Designing a nanobody against methionine-tRNA ligase

The target is methionine-tRNA ligase, the enzyme that attaches methionine to its tRNA; the sequence here may be just one domain. Its site combines loops and strands, with charged side chains beside nonpolar ones.

Target sequence: MISIDEFGKVELRVATITAAEAHPNADRLVVLSVDLGDEQRQLVAGIRAHYTMEELVGRQIVVVANLQPAKLRGVESQGMLLAATDASSGGVIVLSPEKQVAPGSKVS

Starting nanobody: QVQLQESGGGLVQAGGSLRLSCAASGSLDDSYDLGWYRQAPGKEREFVAAITSGGSTYYRDSVKGRFTISRDNAKNTVYLQMNSLKPEDTAVYYCAAGDEDTIFIAGYWGQGTQVTVSS

Modelled complex:
């Protein structure tokens, strides 16, 4: 179990995907450019098998915005999107706000 | 638990070749991607090459055409053939295994093998 104070350390924000490309060094990763309102970031995510690049652009996602940057197969990721793995199908579905919100909106 | 053990490192003159091996033990299955990273003194660990469970191979640009990654699933072993070595290839080389199915992949790492390329 974690405390509410521990959960409160995680910064969740909505980002809008502005570009998406296949990762140069992996089969299942994509490289995303995202708009957080006050900044642009690059993310790496394991959703290549589940989305076309075209359907990703313009989509809003939920991002862990205060995660330490990491390099994934040689490409930097400055956060992490949240996704669900459907228990019935194994499909990976990104989490999005039900209605559009301003990029960078806080999630709680 | 998975353990990875690198071997094949050593001292070699520029232009020479080395072949690195990494044996995996424990519960590693064929669905994992395998790869090589390297770390020079005072620098961050960097991606060198990967071979996916589906057999696709990927290389950092500076090693393309010189390095070849391969795997032998029957032996749970990944190899890195390094040709035309340059002094900038000097580093500790780490074997890595990882599952790409989750966003939070905590990969497995070997202890590293030193490769030193003299001019």

Residues are numbered sequentially along each chain, not by an antibody scheme. All structures and binding outcomes here are computed, not measured.

At the start, the binder's Asp33 in CDR1 forms salt bridges with target Arg28 and Arg73. In CDR2, Thr52 and Tyr58 hydrogen-bond to target Asp27. In CDR3, Glu100 pairs with target Arg73, while Ile103 and Phe104 rest on target Met80. Each round modifies the best design so far, called the current lead.

Problem 1. What does T52D/Y58F/T102G, spanning CDR2 and CDR3, do to the starting design?

Solution. Predicted binding is reduced, and the current lead stays. The variant has no reliable binding pose, so its contacts are unknown. Two hydrogen-bond partners of target Asp27 are replaced, but this round cannot assign blame to any one substitution.

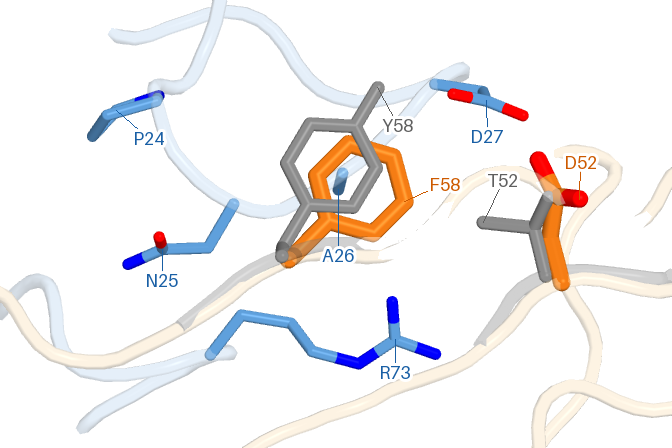
Y58F and T52D overlaid on the earlier pose near target Pro24 to Asp27 and Arg73, with old side chains gray, new ones orange and target residues blue. Each close-up shows one of several predicted models, with close polar atoms joined by dashes; some don't hold up in repeat predictions, and the text doesn't count them.

Problem 2. What happens with T52D alone?

Solution. It is expected to reduce affinity and is dropped. Binder Thr52 touches and hydrogen-bonds to target Asp27. The variant cannot be placed with confidence, but repulsion between two neighboring carboxylates is a reasonable inference.

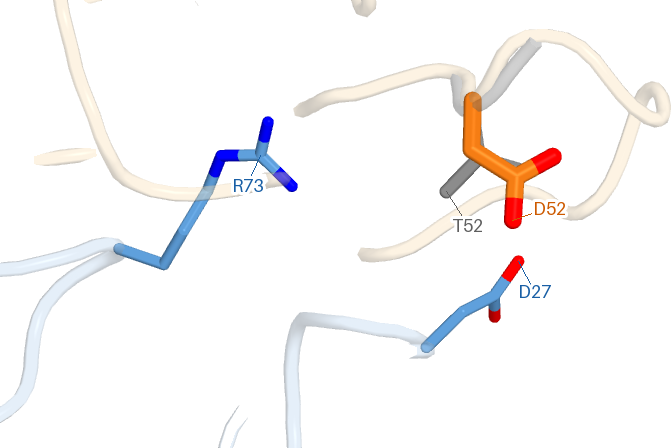
T52D overlaid on the earlier pose, with target Asp27 and Arg73.

Problem 3. How does D33L in CDR1 fare?

Solution. Predicted binding is reduced, so Asp33 stays. No dependable complex emerges. Leucine is close to aspartate in size but uncharged, and the likely cost is the salt bridges with target Arg28 and Arg73.

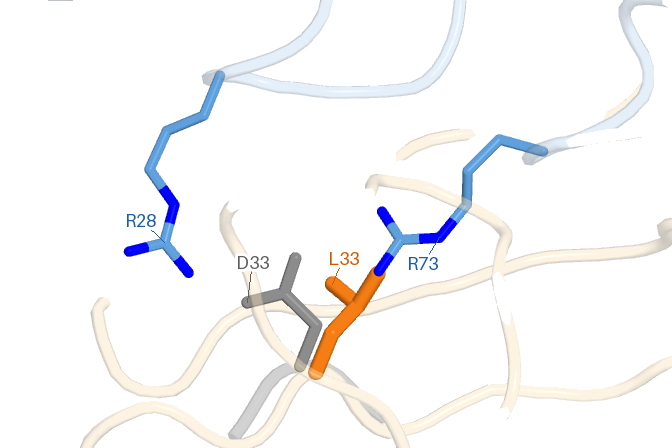
D33L overlaid on the earlier pose, with target Arg28 and Arg73.

Problem 4. What follows from Y58F/G107Q, in CDR2 and CDR3?

Solution. The pair is expected to reduce affinity and is set aside. Binder Tyr58 lies along target Pro24, Asn25 and Ala26, and phenylalanine keeps the ring but lacks a hydroxyl to offer target Asp27. Binder Gly107 has no consistent contact. With the new pose uncertain, either substitution could be responsible.

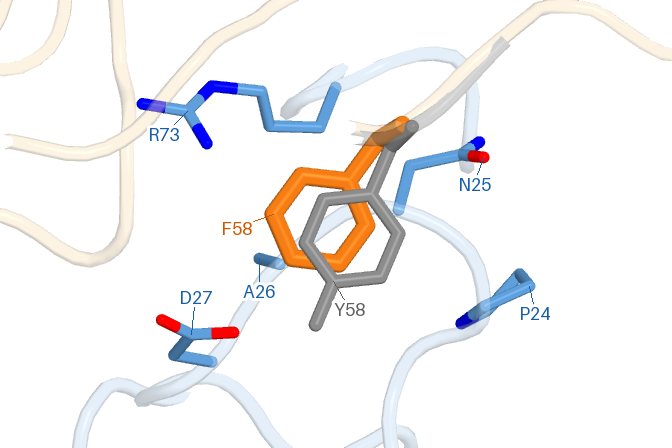
Y58F overlaid on the earlier pose, with target Pro24 to Asp27 and Arg73.

Problem 5. What is the effect of S56D/Y58N/F104Y?

Solution. Predicted binding is reduced, and none is kept. Binder Ser56 grazes target Asp27, so an aspartate there may be repelled. Asn58 gives up the ring that covers the same target loop, and Tyr104 adds a hydroxyl to the ring that meets target Met80. Without a trustworthy pose, these remain possible causes only.

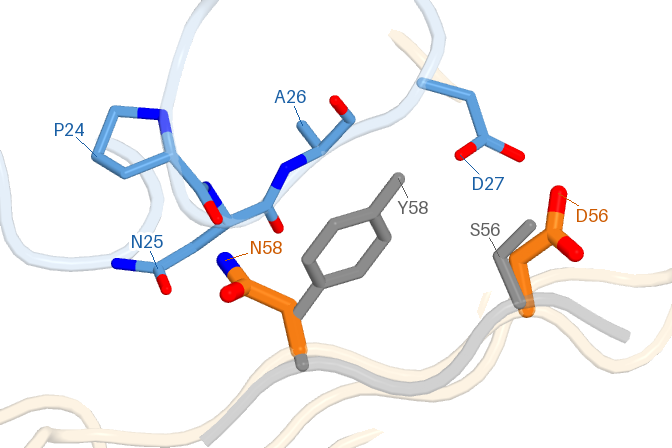
Y58N and S56D overlaid on the earlier pose, with target Pro24 to Asp27.

Problem 6. How does Y58F/I103N compare with the current lead?

Solution. It is expected to reduce affinity and is discarded. The binder loses both the Tyr58 hydroxyl and a nonpolar side chain that sits against target Met80. Either loss might matter, and the modelled placement is too uncertain to show new contacts.

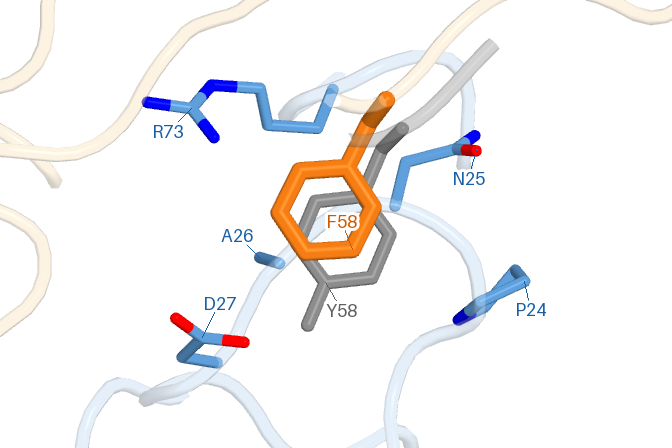
Y58F with target Pro24 to Asp27 and Arg73.

Problem 7. What about T52D/E100N/F104L?

Solution. Predicted binding is reduced, with no settled pose, and the starting design remains the current lead. T52D is already unfavorable alone. In addition, binder Asn100 cannot keep glutamate's salt bridge with target Arg73, and Leu104 removes the aromatic ring beside target Met80.

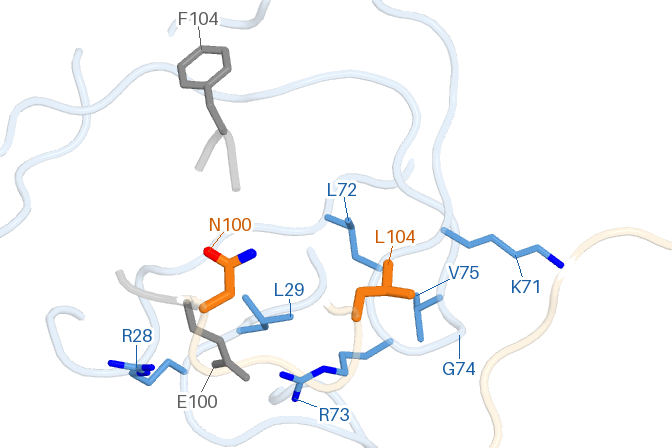
E100N and F104L overlaid on the earlier pose, with target Arg28, Leu29 and Lys71 to Val75.

Problem 8. What does T102G in CDR3 do by itself?

Solution. It is expected to enhance affinity and becomes the current lead. Binder Thr102 has no consistent contact, whereas Gly102 forms a backbone-to-backbone hydrogen bond with target Gly46. Binder Asp101 also gains a hydrogen bond to target His50, and Ile103 settles against target Ala83. Glycine allows backbone angles that threonine resists, which probably lets the loop fit more closely.

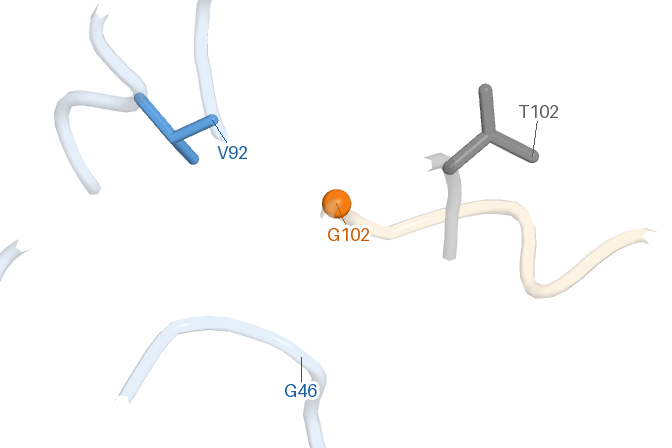
T102G with target Gly46 and Val92.

Problem 9. How does this design respond to E100L/I103N in CDR3?

Solution. Predicted binding is sharply reduced, and the pair is not adopted. Binder Glu100 hydrogen-bonds to the backbone of target Asp27, Arg28 and Leu29 and forms a salt bridge with target Arg73. Leucine can do neither, while Asn103 replaces a nonpolar contact with target Ala83. These losses plausibly explain why no reliable pose is found.

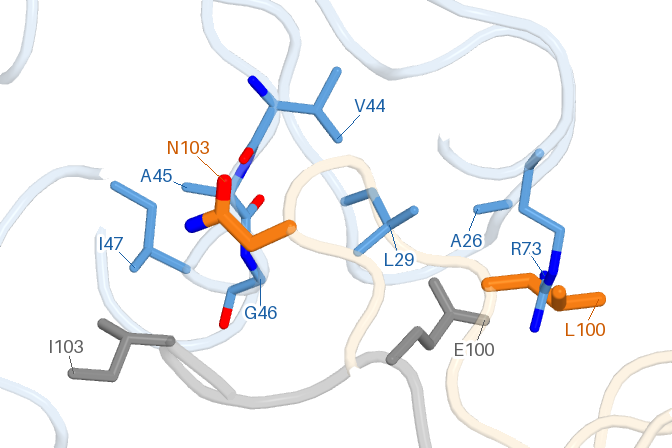
E100L and I103N overlaid on the earlier pose, with target Ala26, Leu29, Val44 to Ile47 and Arg73.

Problem 10. What follows from S56R/Y58F/G98E, across CDR2 and CDR3?

Solution. Predicted binding is improved, and all three join the current lead. Binder Arg56 turns a glancing contact with target Asp27 into a salt bridge, and Glu98 does the same with target Arg73. Binder Phe58 lies against target Asn25, Ala26 and Asp27, although positions 52 and 58 lose their hydrogen bonds. The new charge pairs may outweigh those losses, but no substitution is isolated. Y58F, previously seen only in losing combinations, is at least tolerated here.

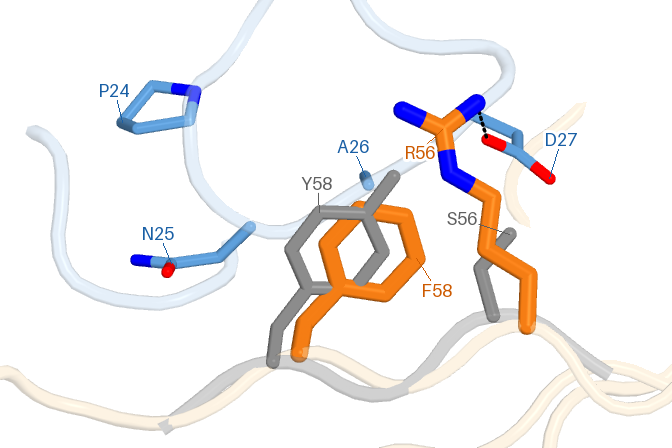
Y58F and S56R with target Pro24 to Asp27.

Problem 11. What is the effect of D101H in CDR3?

Solution. It is expected to reduce affinity, so Asp101 stays. That aspartate touches target Arg28 and hydrogen-bonds to target His50, while histidine finds no lasting partner. Binder Gly102 also loses its bond to target Gly46, and Glu100 its bond to the backbone of target Asp27. The loop appears to loosen, and gains elsewhere, including a salt bridge from binder Asp33 to target Arg28, do not compensate.

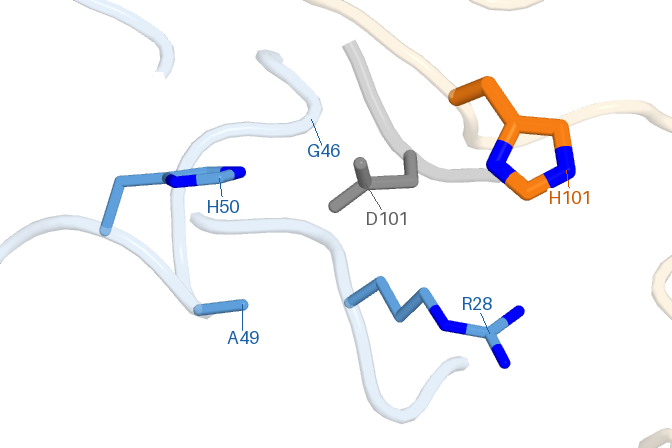
D101H with target Arg28, Gly46, Ala49 and His50.

Problem 12. How does S31E/F58E/Y59F, in CDR1 and CDR2, fare?

Solution. Predicted binding is greatly reduced, and the set is dropped. Binder Ser31 has no stable contact and Tyr59 only brushes target Asn25, so suspicion falls on F58E, which trades a well-packed ring for a negative charge near target Asp27. This is an inference, since the substitutions come together and the pose is unresolved.

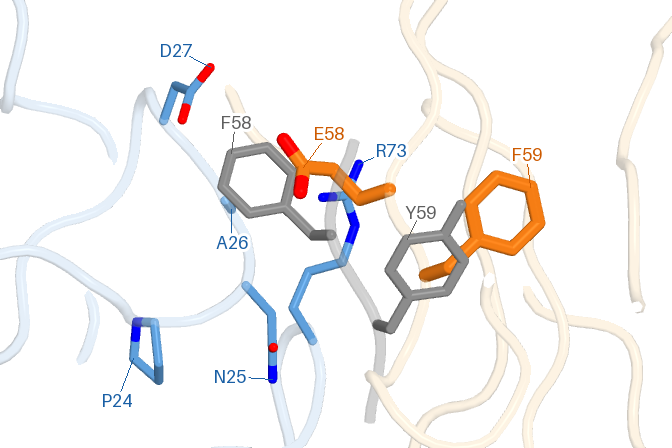
F58E and Y59F with target Pro24 to Asp27 and Arg73.

Problem 13. What happens with D33T/Y59F?

Solution. The pair is expected to reduce affinity and is not kept. Binder Thr33 still touches target Arg73 but lacks aspartate's salt bridge. Position 59 skims target Asn25 with either ring, making the lost charge the likelier cause, in keeping with round 3.

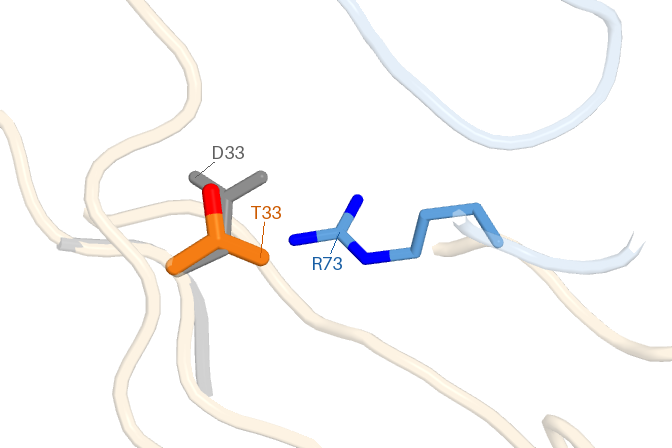
D33T with target Arg73.

Problem 14. What does E100L/I103N do on the current lead?

Solution. Predicted binding is improved, and both are carried forward. Binder Leu100 exchanges glutamate's hydrogen bonds to the target backbone for packing against target Leu29 and Arg73. Binder Asn103 leaves target Ala83 and hydrogen-bonds to the backbone of target Leu81. The same pair does badly in round 9, before S56R/Y58F/G98E is present. One reading is that binder Glu98 now supplies the charge for target Arg73, freeing position 100 to be nonpolar.

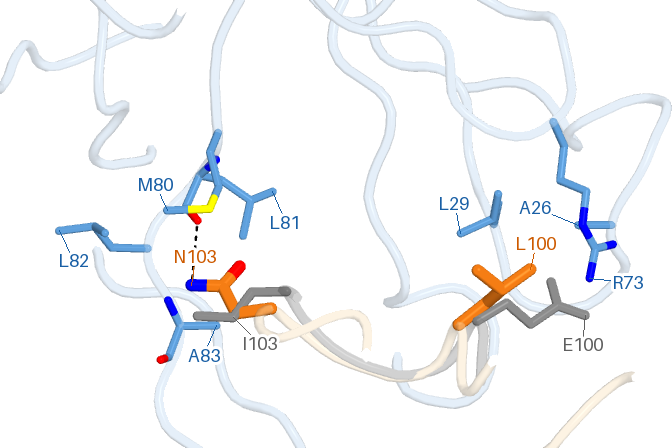
E100L and I103N with target Ala26, Leu29, Arg73 and Met80 to Ala83.

Problem 15. What follows from L100W/G102E in CDR3?

Solution. Predicted binding is reduced, and the current lead stands. Binder Trp100 keeps leucine's contacts and adds target Leu72. Binder Glu102 touches target Val92, but the hydrogen bonds to target Gly46 and His50 disappear. Losing that loop fit seems to outweigh the added packing and new salt bridges from binder Asp33 and Asp99 to target Arg28.

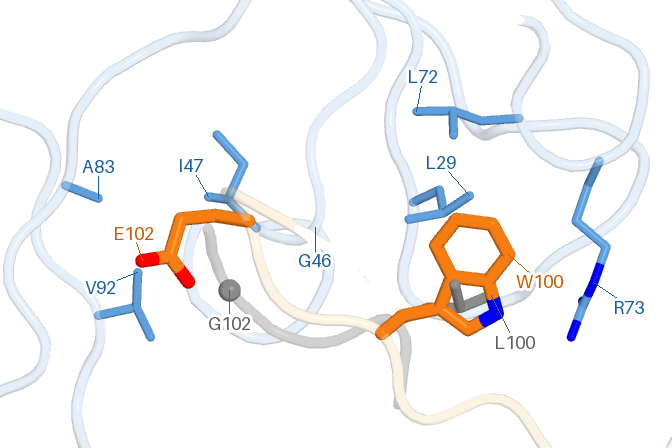
L100W and G102E with target Leu29, Gly46, Leu72, Arg73 and Val92.

Problem 16. How does T52D behave in the present background?

Solution. It is again expected to reduce affinity, and Thr52 stays. The threonine now makes only marginal contact with target Asp27, but aspartate places a like charge close to it. This supports the repulsion inferred in round 2.

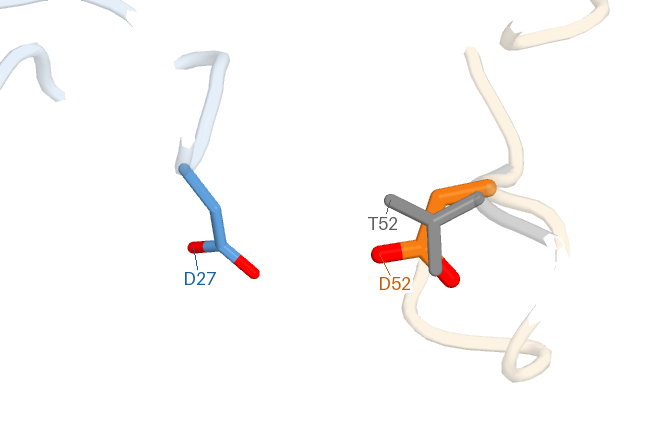
T52D with target Asp27.

Problem 17. What is the effect of A50D/L100Q/D101T, in CDR2 and CDR3?

Solution. Predicted binding is strongly reduced, and none is retained. Binder Ala50, which lightly touches target Arg73, becomes larger and charged. Gln100 puts a polar group where leucine meets target Leu29 and Arg73, and Thr101 replaces the partner of target His50. No credible pose is available to distinguish these causes.

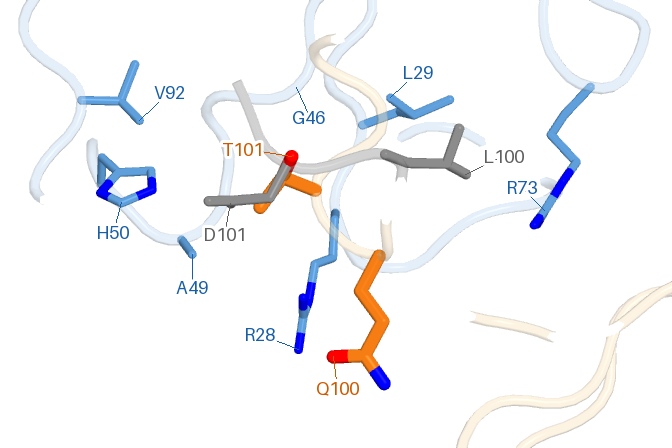
L100Q and D101T overlaid on the earlier pose, with target Arg28, Leu29, Gly46, His50 and Arg73.

The best design overall comes from round 14 and carries S56R/Y58F/G98E/E100L/T102G/I103N. Its predicted binding is greatly improved over the start, with moderate confidence in the modelled interface.

Final nanobody: QVQLQESGGGLVQAGGSLRLSCAASGSLDDSYDLGWYRQAPGKEREFVAAITSGGRTFYRDSVKGRFTISRDNAKNTVYLQMNSLKPEDTAVYYCAAEDLDGNFIAGYWGQGTQVTVSS

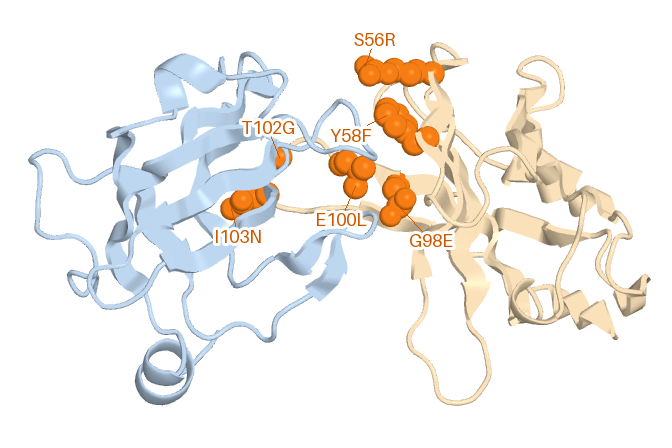
The final complex, with the target pale blue, the binder pale orange and side chains that differ from the start as orange spheres.

The predictions favor a binder that surrounds target Arg73, with acidic side chains at 33 and 98 and nonpolar packing from framework Phe47 and from Leu100, which also meets target Leu29. They favor an aromatic ring at binder position 58 against target Asn25 to Asp27. Binder Arg56 arrives in a favorable combination, although its salt bridge is not among the final model's main contacts.

In CDR3, the models prefer Asp101 for target His50, Gly102 for the backbone of target Gly46 and Asn103 for the backbone of target Leu81, with Ile105 resting on target Leu72. The binder's Leu100 and Asn103 are favored as a pair only once S56R/Y58F/G98E is in place.

The predictions argue against adding acidic side chains near target Asp27, most clearly at binder position 52, and against removing the charge at 33 or the ring at 58. They also disfavor replacing binder Asp101 or Gly102, even when the variant gains contacts elsewhere.